Q: What chemical problem does this site pose for a binder?

A: The target, a DUF4440 domain-containing protein from Sphingobium, presents nonpolar and aromatic side chains mixed with charged ones, across helices, strands and loops. A minibinder of 65 residues has to cover the greasy parts while giving the polar groups suitable partners. All structures and outcomes here are computed, so each verdict reflects a prediction about the interface and not an experiment.

Q: These are the starting sequences.

Target: MMQDLETMLEQRGGERRAALIAQDRHALEDLLADDLIHVHASGAVQNKGEFLTYALEVMRFVDIAQHEAAVRPAGDNGAIVSGAVTTSLMRRATGEQLTSRTFATQVWRRESGGLWRQVAYHATRLP

Starting binder: MSFSSDNPILQEIDRRISAYERSGKPIPAAELKEIADEALSAYIVDGLRDEARALLERAKRVAGR

How do they meet?

A: Mostly through the binder's second helix, which lies against target Y54, V58 and M59 and reaches target R91. Each variant is compared with the parent sequence, meaning the best design up to that point.

Q: What about Y to R at position 43 with I to F at position 44?

A: Binder Y43 rests on target A44, while I44 touches target H40, Q46 and Y54 and hydrogen bonds through its backbone to target S42. The variant is predicted to bind far worse, with no reliable pose. A phenyl ring may crowd that space, though the arginine could also be responsible.

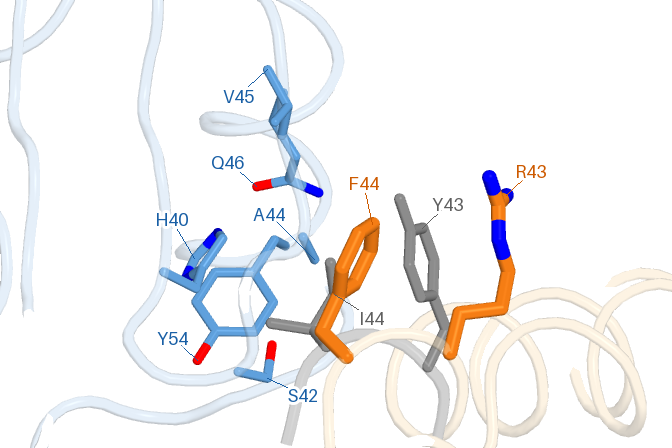
Y to R at position 43 and I to F at position 44, overlaid on the parent's pose near target H40, A44 and Y54, with old side chains gray, new ones orange and target residues blue. The close-ups each come from a single predicted structure, whose polar contacts are dashed; the text counts only contacts that most of the models share.

Q: And L to T at position 40 with S to W at position 41?

A: Binder L40 lies against target Y54 and V58, and S41 hydrogen bonds to target R91. This is a large predicted loss, and the binder finds no dependable placement. Threonine offers less nonpolar surface and tryptophan replaces a small hydroxyl group with bulk, so either could matter.

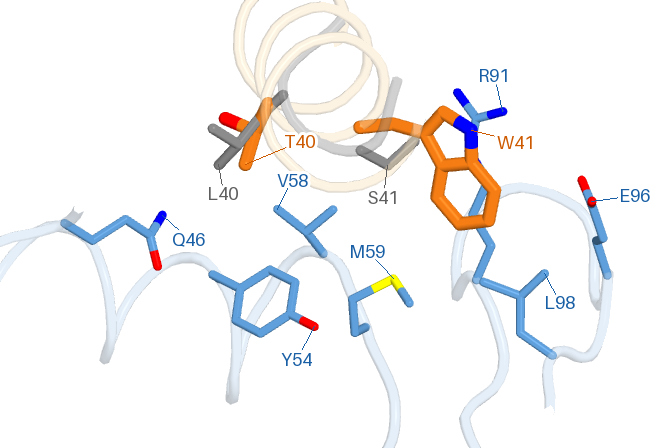
L to T at position 40 and S to W at position 41, near target Y54, V58 and R91.

Q: Suppose the changes are L to A at position 40 and D to N at position 46?

A: Binder L40 covers target Y54 and V58, and D46 forms a salt bridge with target R91. The variant scores far below the parent sequence, and its pose is uncertain. Losing nonpolar cover and a charge pair together probably costs too much.

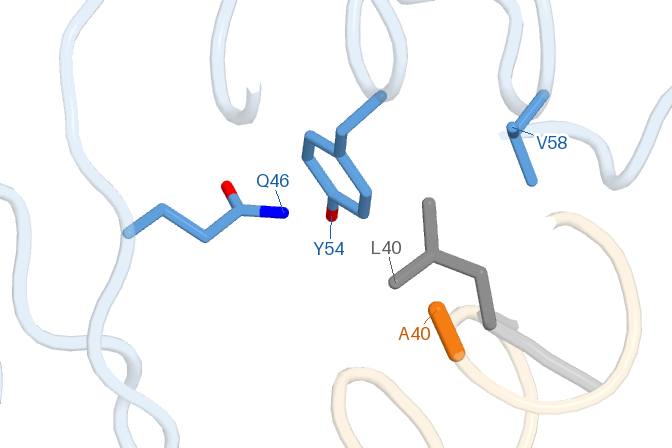
L to A at position 40, near target Q46, Y54 and V58.

Q: How about L to Y at position 40 and Y to S at position 43?

A: The binder's leucine meets target Y54 and V58, and its tyrosine meets target A44. The pair is predicted to impair binding severely, leaving no trustworthy contacts to inspect. A rigid ring may fit poorly at 40, but its effect is not separated from the serine's.

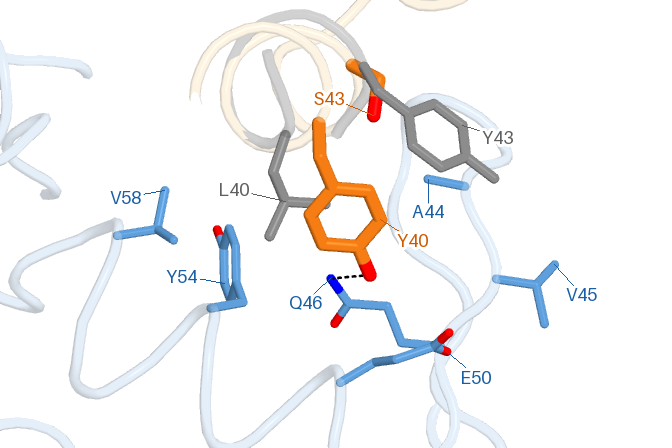
L to Y at position 40 and Y to S at position 43, near target A44, Y54 and V58.

Q: What follows from A to L at position 42 and I to L at position 44?

A: Binder A42 only grazes target R91, whereas I44 nestles among target H40, Q46 and Y54. The variant is predicted to bind more weakly and has no settled pose. Leucine branches farther from the backbone than isoleucine, which may spoil the fit at 44, although added bulk at 42 is also a candidate.

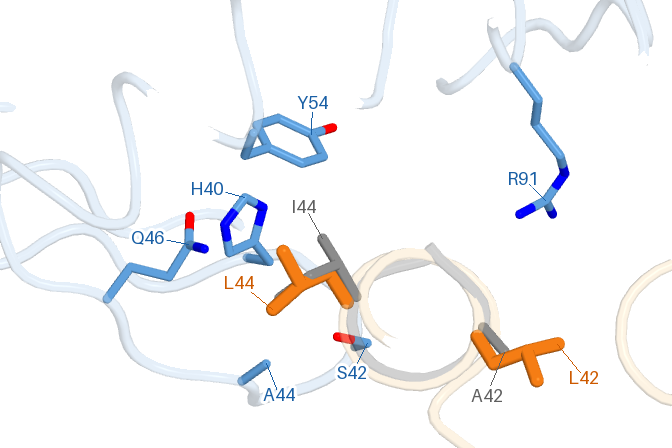
A to L at position 42 and I to L at position 44, near target H40, Y54 and R91.

Q: What of I to L at position 9 with L to M at position 40?

A: Binder I9, in the first helix, leans on target R91, and L40 on target Y54 and V58. This is a predicted gain, and both changes enter the parent sequence. L9 still touches R91, while M40 keeps the old contacts and adds target T53. Methionine's flexible chain plausibly follows the target helix better, though neither change appears alone.

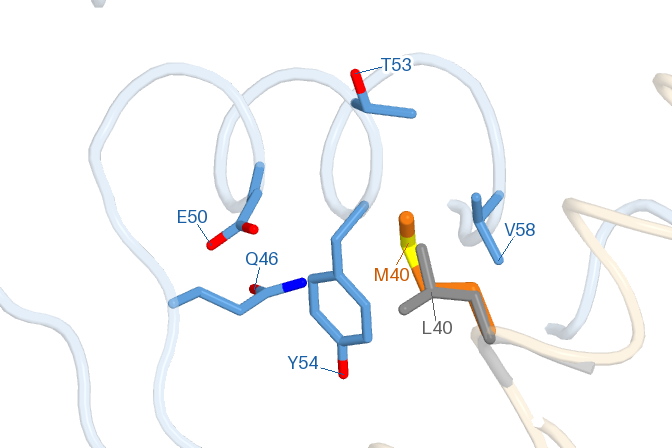
L to M at position 40, near target T53, Y54 and V58.

Q: And D to N at position 46 by itself?

A: Binder D46 pairs with the positive charge of target R91. The variant is predicted to bind worse. N46 still hydrogen bonds to R91, but the salt bridge is gone. Since the two side chains have nearly the same shape, the charge itself seems to matter.

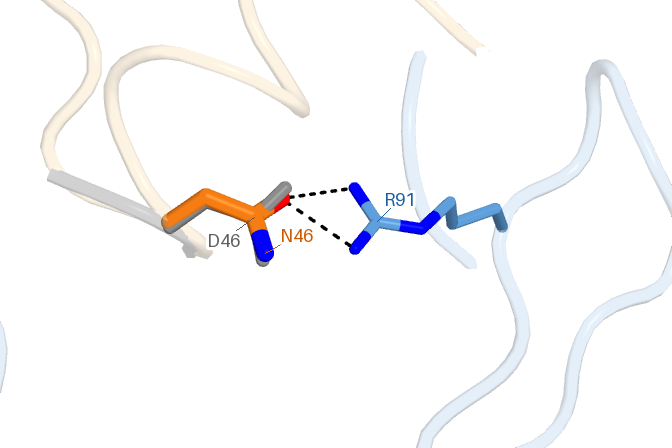
D to N at position 46, beside target R91.

Q: What does E to M at position 38 do?

A: Binder E38 sits against A93 in a target loop. The change is predicted to improve binding and is carried forward. M38 touches the same alanine, whose methyl group probably suits a nonpolar neighbor better than a carboxylate.

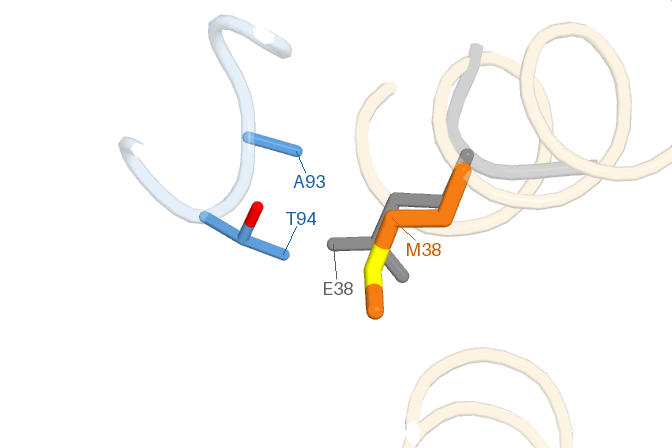
E to M at position 38, near target A93 and T94.

Q: How do S to Y at position 41 and V to Y at position 45 fare?

A: Binder S41 hydrogen bonds to target R91, and V45 touches target M59 and R91. The variant scores below the parent sequence. Y41 contacts target M59 and R91 and hydrogen bonds to target E96, while Y45 hydrogen bonds to target Y54 and contacts M59 and L98. However, binder M38, M40 and I44 lose target A93, V58 and Q46, respectively. The rings appear to make their contacts by shifting the helix.

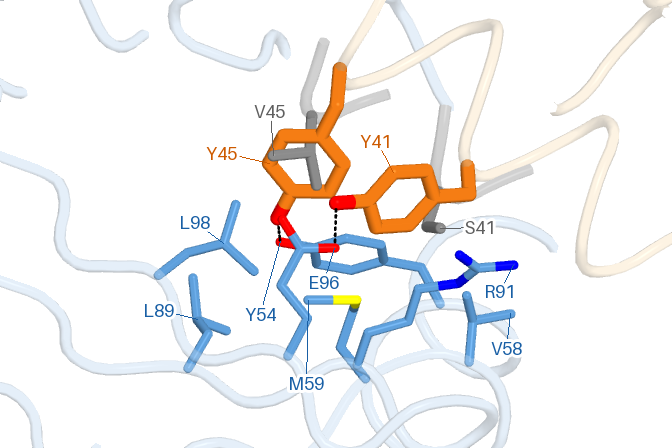
S to Y at position 41 and V to Y at position 45, near target Y54, M59, R91 and E96.

Q: What if V to Q at position 45 is the only change?

A: Binder V45 lies against target M59 and R91. The result is a predicted loss. Q45 hydrogen bonds to target Y54 and touches M59 and L98 but no longer R91, and binder M38 picks up target T94. The new hydrogen bond probably does not repay putting a longer, polar side chain in a largely nonpolar spot.

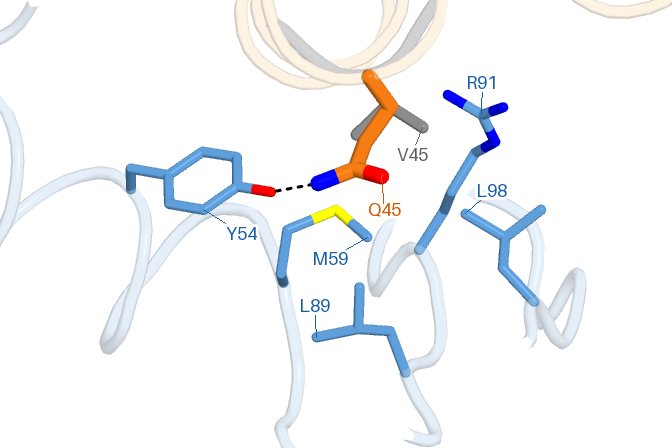
V to Q at position 45, near target Y54, M59, R91 and L98.

Q: And I to L at position 44 with D to Q at position 46?

A: Binder I44 contacts target H40, Q46 and Y54, and D46 holds the salt bridge to target R91. The variant is predicted to bind far more weakly, without a credible pose. Removing the charge at 46 is already unfavorable alone, and leucine's different branching may add to the cost.

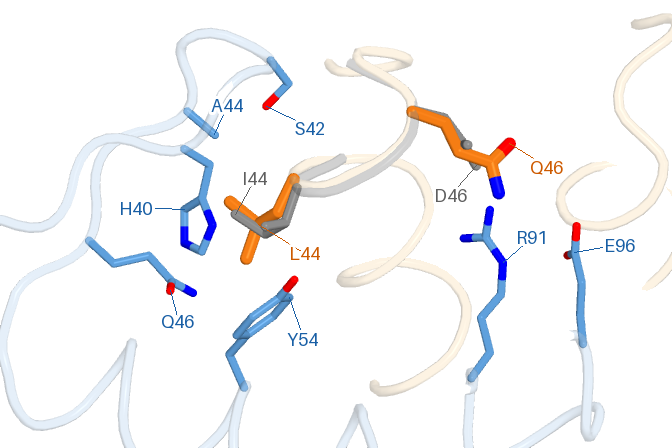
I to L at position 44 and D to Q at position 46, overlaid on the parent's pose near target H40, Y54 and R91.

Q: What happens with S to W at position 41 and D to E at position 46?

A: Both binder residues make polar contacts with target R91. A large predicted loss follows, and the pose is unresolved. Glutamate keeps the charge, so tryptophan's bulk is a natural suspect, but the longer acid might also be misplaced.

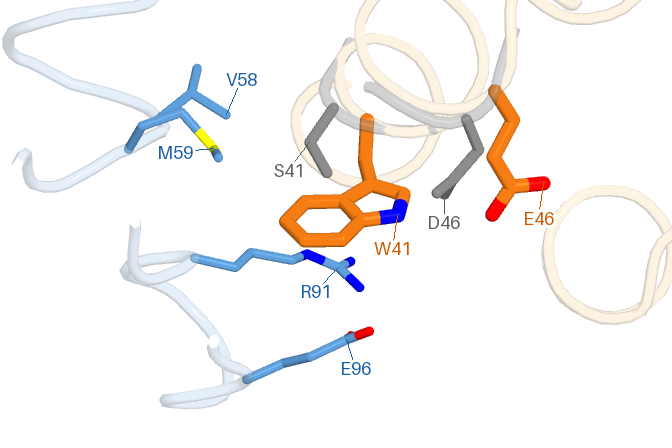
S to W at position 41 and D to E at position 46, near target M59, R91 and E96.

Q: How about G to L at position 47?

A: Binder G47, in the loop after the second helix, just brushes target S42. The variant is predicted to bind far worse. L47 now rests on S42, so the contacts do not explain the result. The turn may need a backbone shape that glycine adopts more easily than other residues.

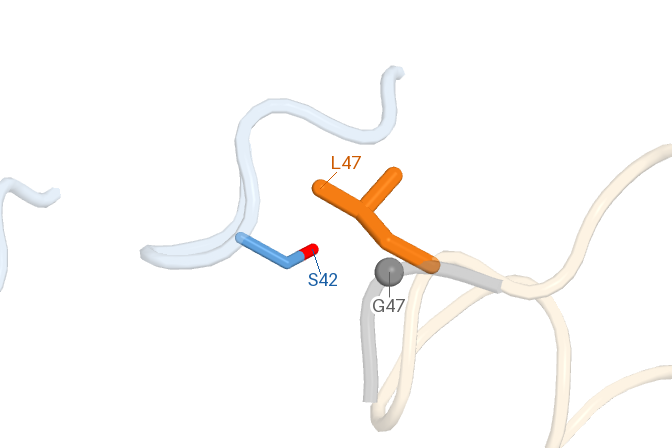
G to L at position 47, beside target S42.

Q: What about E to K at position 34 with S to D at position 41?

A: Binder E34 hardly reaches target A93, and S41 hydrogen bonds to target R91. Predicted binding is about unchanged, so the parent sequence stays. K34 has no stable contact, while D41 forms a salt bridge with R91 and touches target V58. Binder L9 trades R91 for target T94, M38 loses target A93, V45 loses target M59, and D37 approaches the like charge of target E57. These shifts may cancel the benefit of the new bridge.

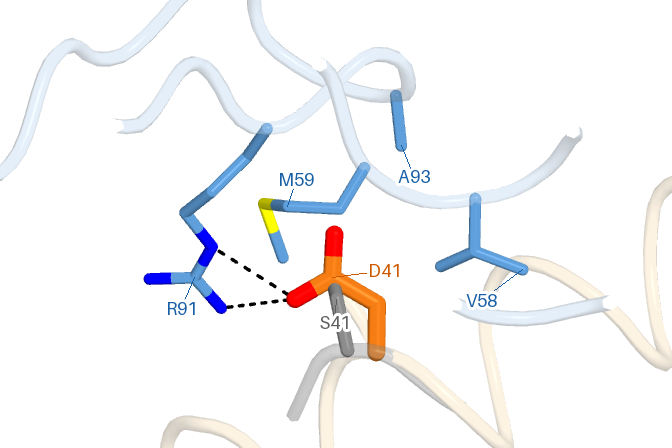
S to D at position 41, near target V58, M59 and R91.

Q: And L to I at position 9 with S to F at position 41?

A: Binder L9 touches target R91, and S41 hydrogen bonds to it. The pair is predicted to impair binding. I9 keeps its contact and F41 lies against target M59, R91 and L98, but the hydrogen bonds from 41 disappear, as does the salt bridge from binder D46. Binder M38 and V45 also lose target A93 and M59. The ring likely disrupts the arrangement around R91, though the reversal at 9 may contribute.

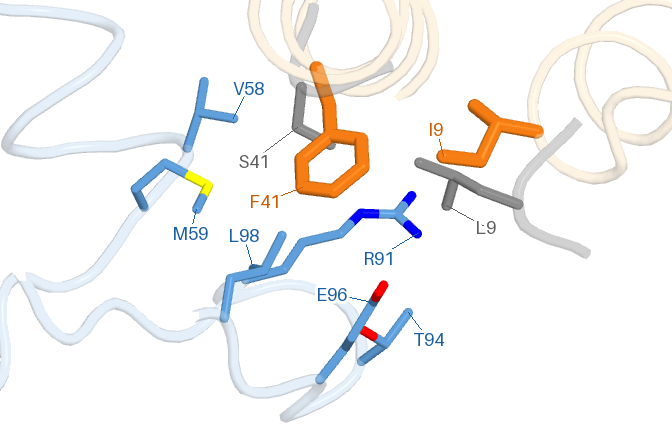
L to I at position 9 and S to F at position 41, near target M59, R91 and L98.

Q: Suppose D to E at position 37 comes with D to T at position 46?

A: Binder D37 touches target V58, and D46 pairs with target R91. The variant scores far below the parent sequence and cannot be placed reliably. Threonine cannot form the salt bridge, and a longer acid at 37 might be repelled by target E57.

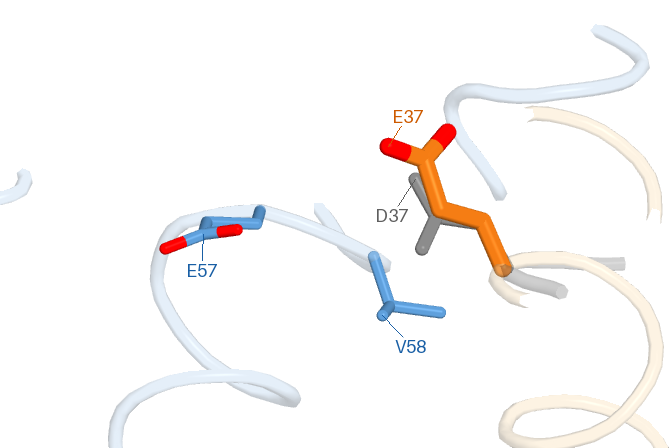
D to E at position 37, near target E57 and V58.

Q: What comes of K to N at position 33 and G to V at position 47?

A: Binder K33 forms a salt bridge with target E57, and G47 skims target S42. This is a large predicted loss, with no convincing pose. Asparagine gives up the charge pair, but replacing the glycine with leucine is costly alone, so valine might account for the result without it.

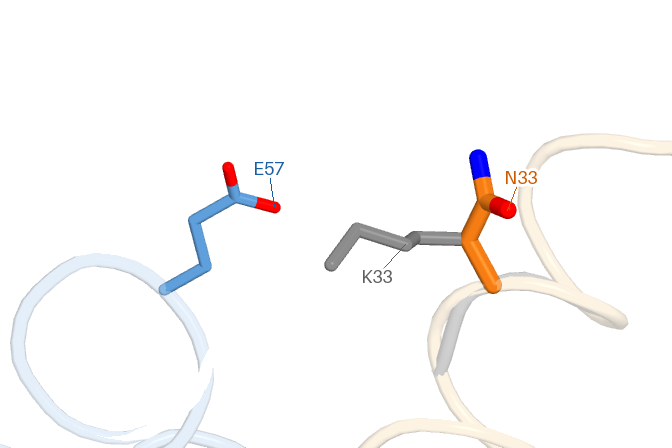
K to N at position 33, overlaid on the parent's pose beside target E57.

Q: How about Y to F at position 43 and V to L at position 45?

A: Binder Y43 rests on target A44, and V45 on target M59 and R91. The variant is predicted to bind much more weakly. F43 keeps A44, and L45 keeps M59 but loses R91. Leucine may be too long here, although such modest contact differences do not fully explain the size of the drop.

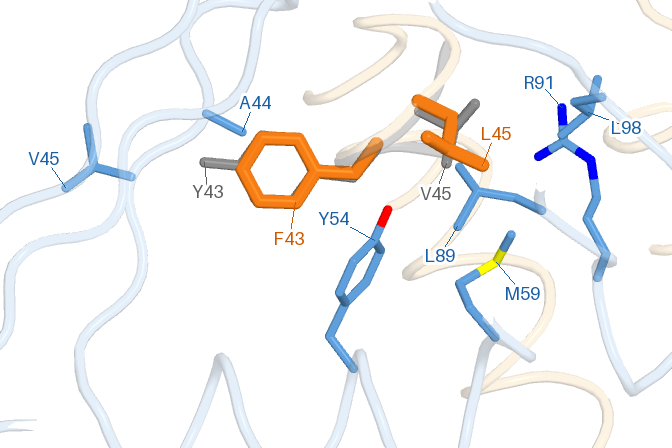
Y to F at position 43 and V to L at position 45, near target A44, M59 and R91.

Q: And Y to E at position 43 with I to V at position 44?

A: Binder Y43 touches target A44, and I44 touches target H40, Q46 and Y54. The variant is predicted to bind more tightly and becomes the parent sequence. E43 only grazes target S42 and A44. V44 contacts target H40, A44 and Y54 and keeps the backbone hydrogen bond to S42. Binder S41 loses its backbone hydrogen bond to target R91, and D37 nears target E57. Valine keeps isoleucine's branching with less bulk, which may seat it better, but the glutamate could share the credit.

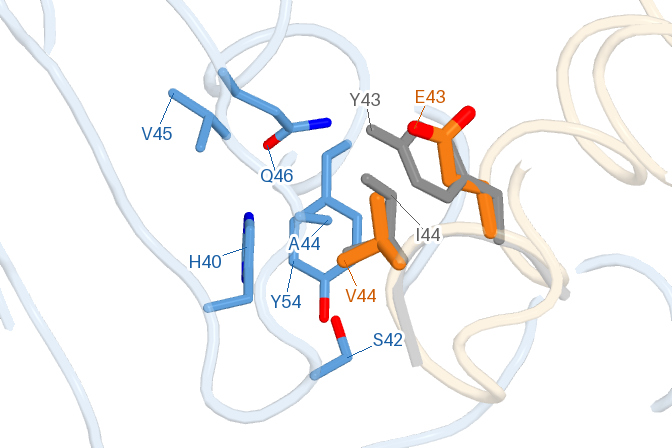
Y to E at position 43 and I to V at position 44, near target H40, S42, A44 and Y54.

Q: Which design is best overall?

A: That one, which carries L9, M38, M40, E43 and V44. It is predicted to bind far better than the start, and its interface is modelled with confidence, although M38 is no longer among the clear contacts.

Final binder: MSFSSDNPLLQEIDRRISAYERSGKPIPAAELKEIADMAMSAEVVDGLRDEARALLERAKRVAGR

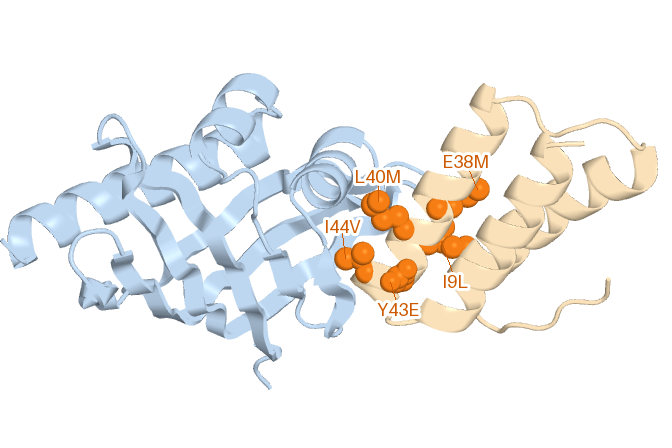
The final complex, with the target pale blue, the binder pale orange and side chains that differ from the start as orange spheres.

Q: What does this target want from a binder?

A: The predictions favor a close nonpolar fit from the second helix: flexible methionine at binder position 40 over target T53, Y54 and V58, a compact beta-branched residue at 44 against target H40 and Y54, and valine at 45 against target M59 and R91. Around R91 they favor aspartate at 46, a small polar residue such as serine at 41, and a nonpolar contact from 9. The best design also keeps binder K33 paired with target E57, methionine at 38 and glycine at 47, while 43 need not be aromatic.

The predictions disfavor a neutral residue at 46, longer side chains at 45 and replacement of the loop glycine. On the weaker evidence of paired changes, they also disfavor rings at 41, leucine or phenylalanine at 44, and short or aromatic side chains at 40.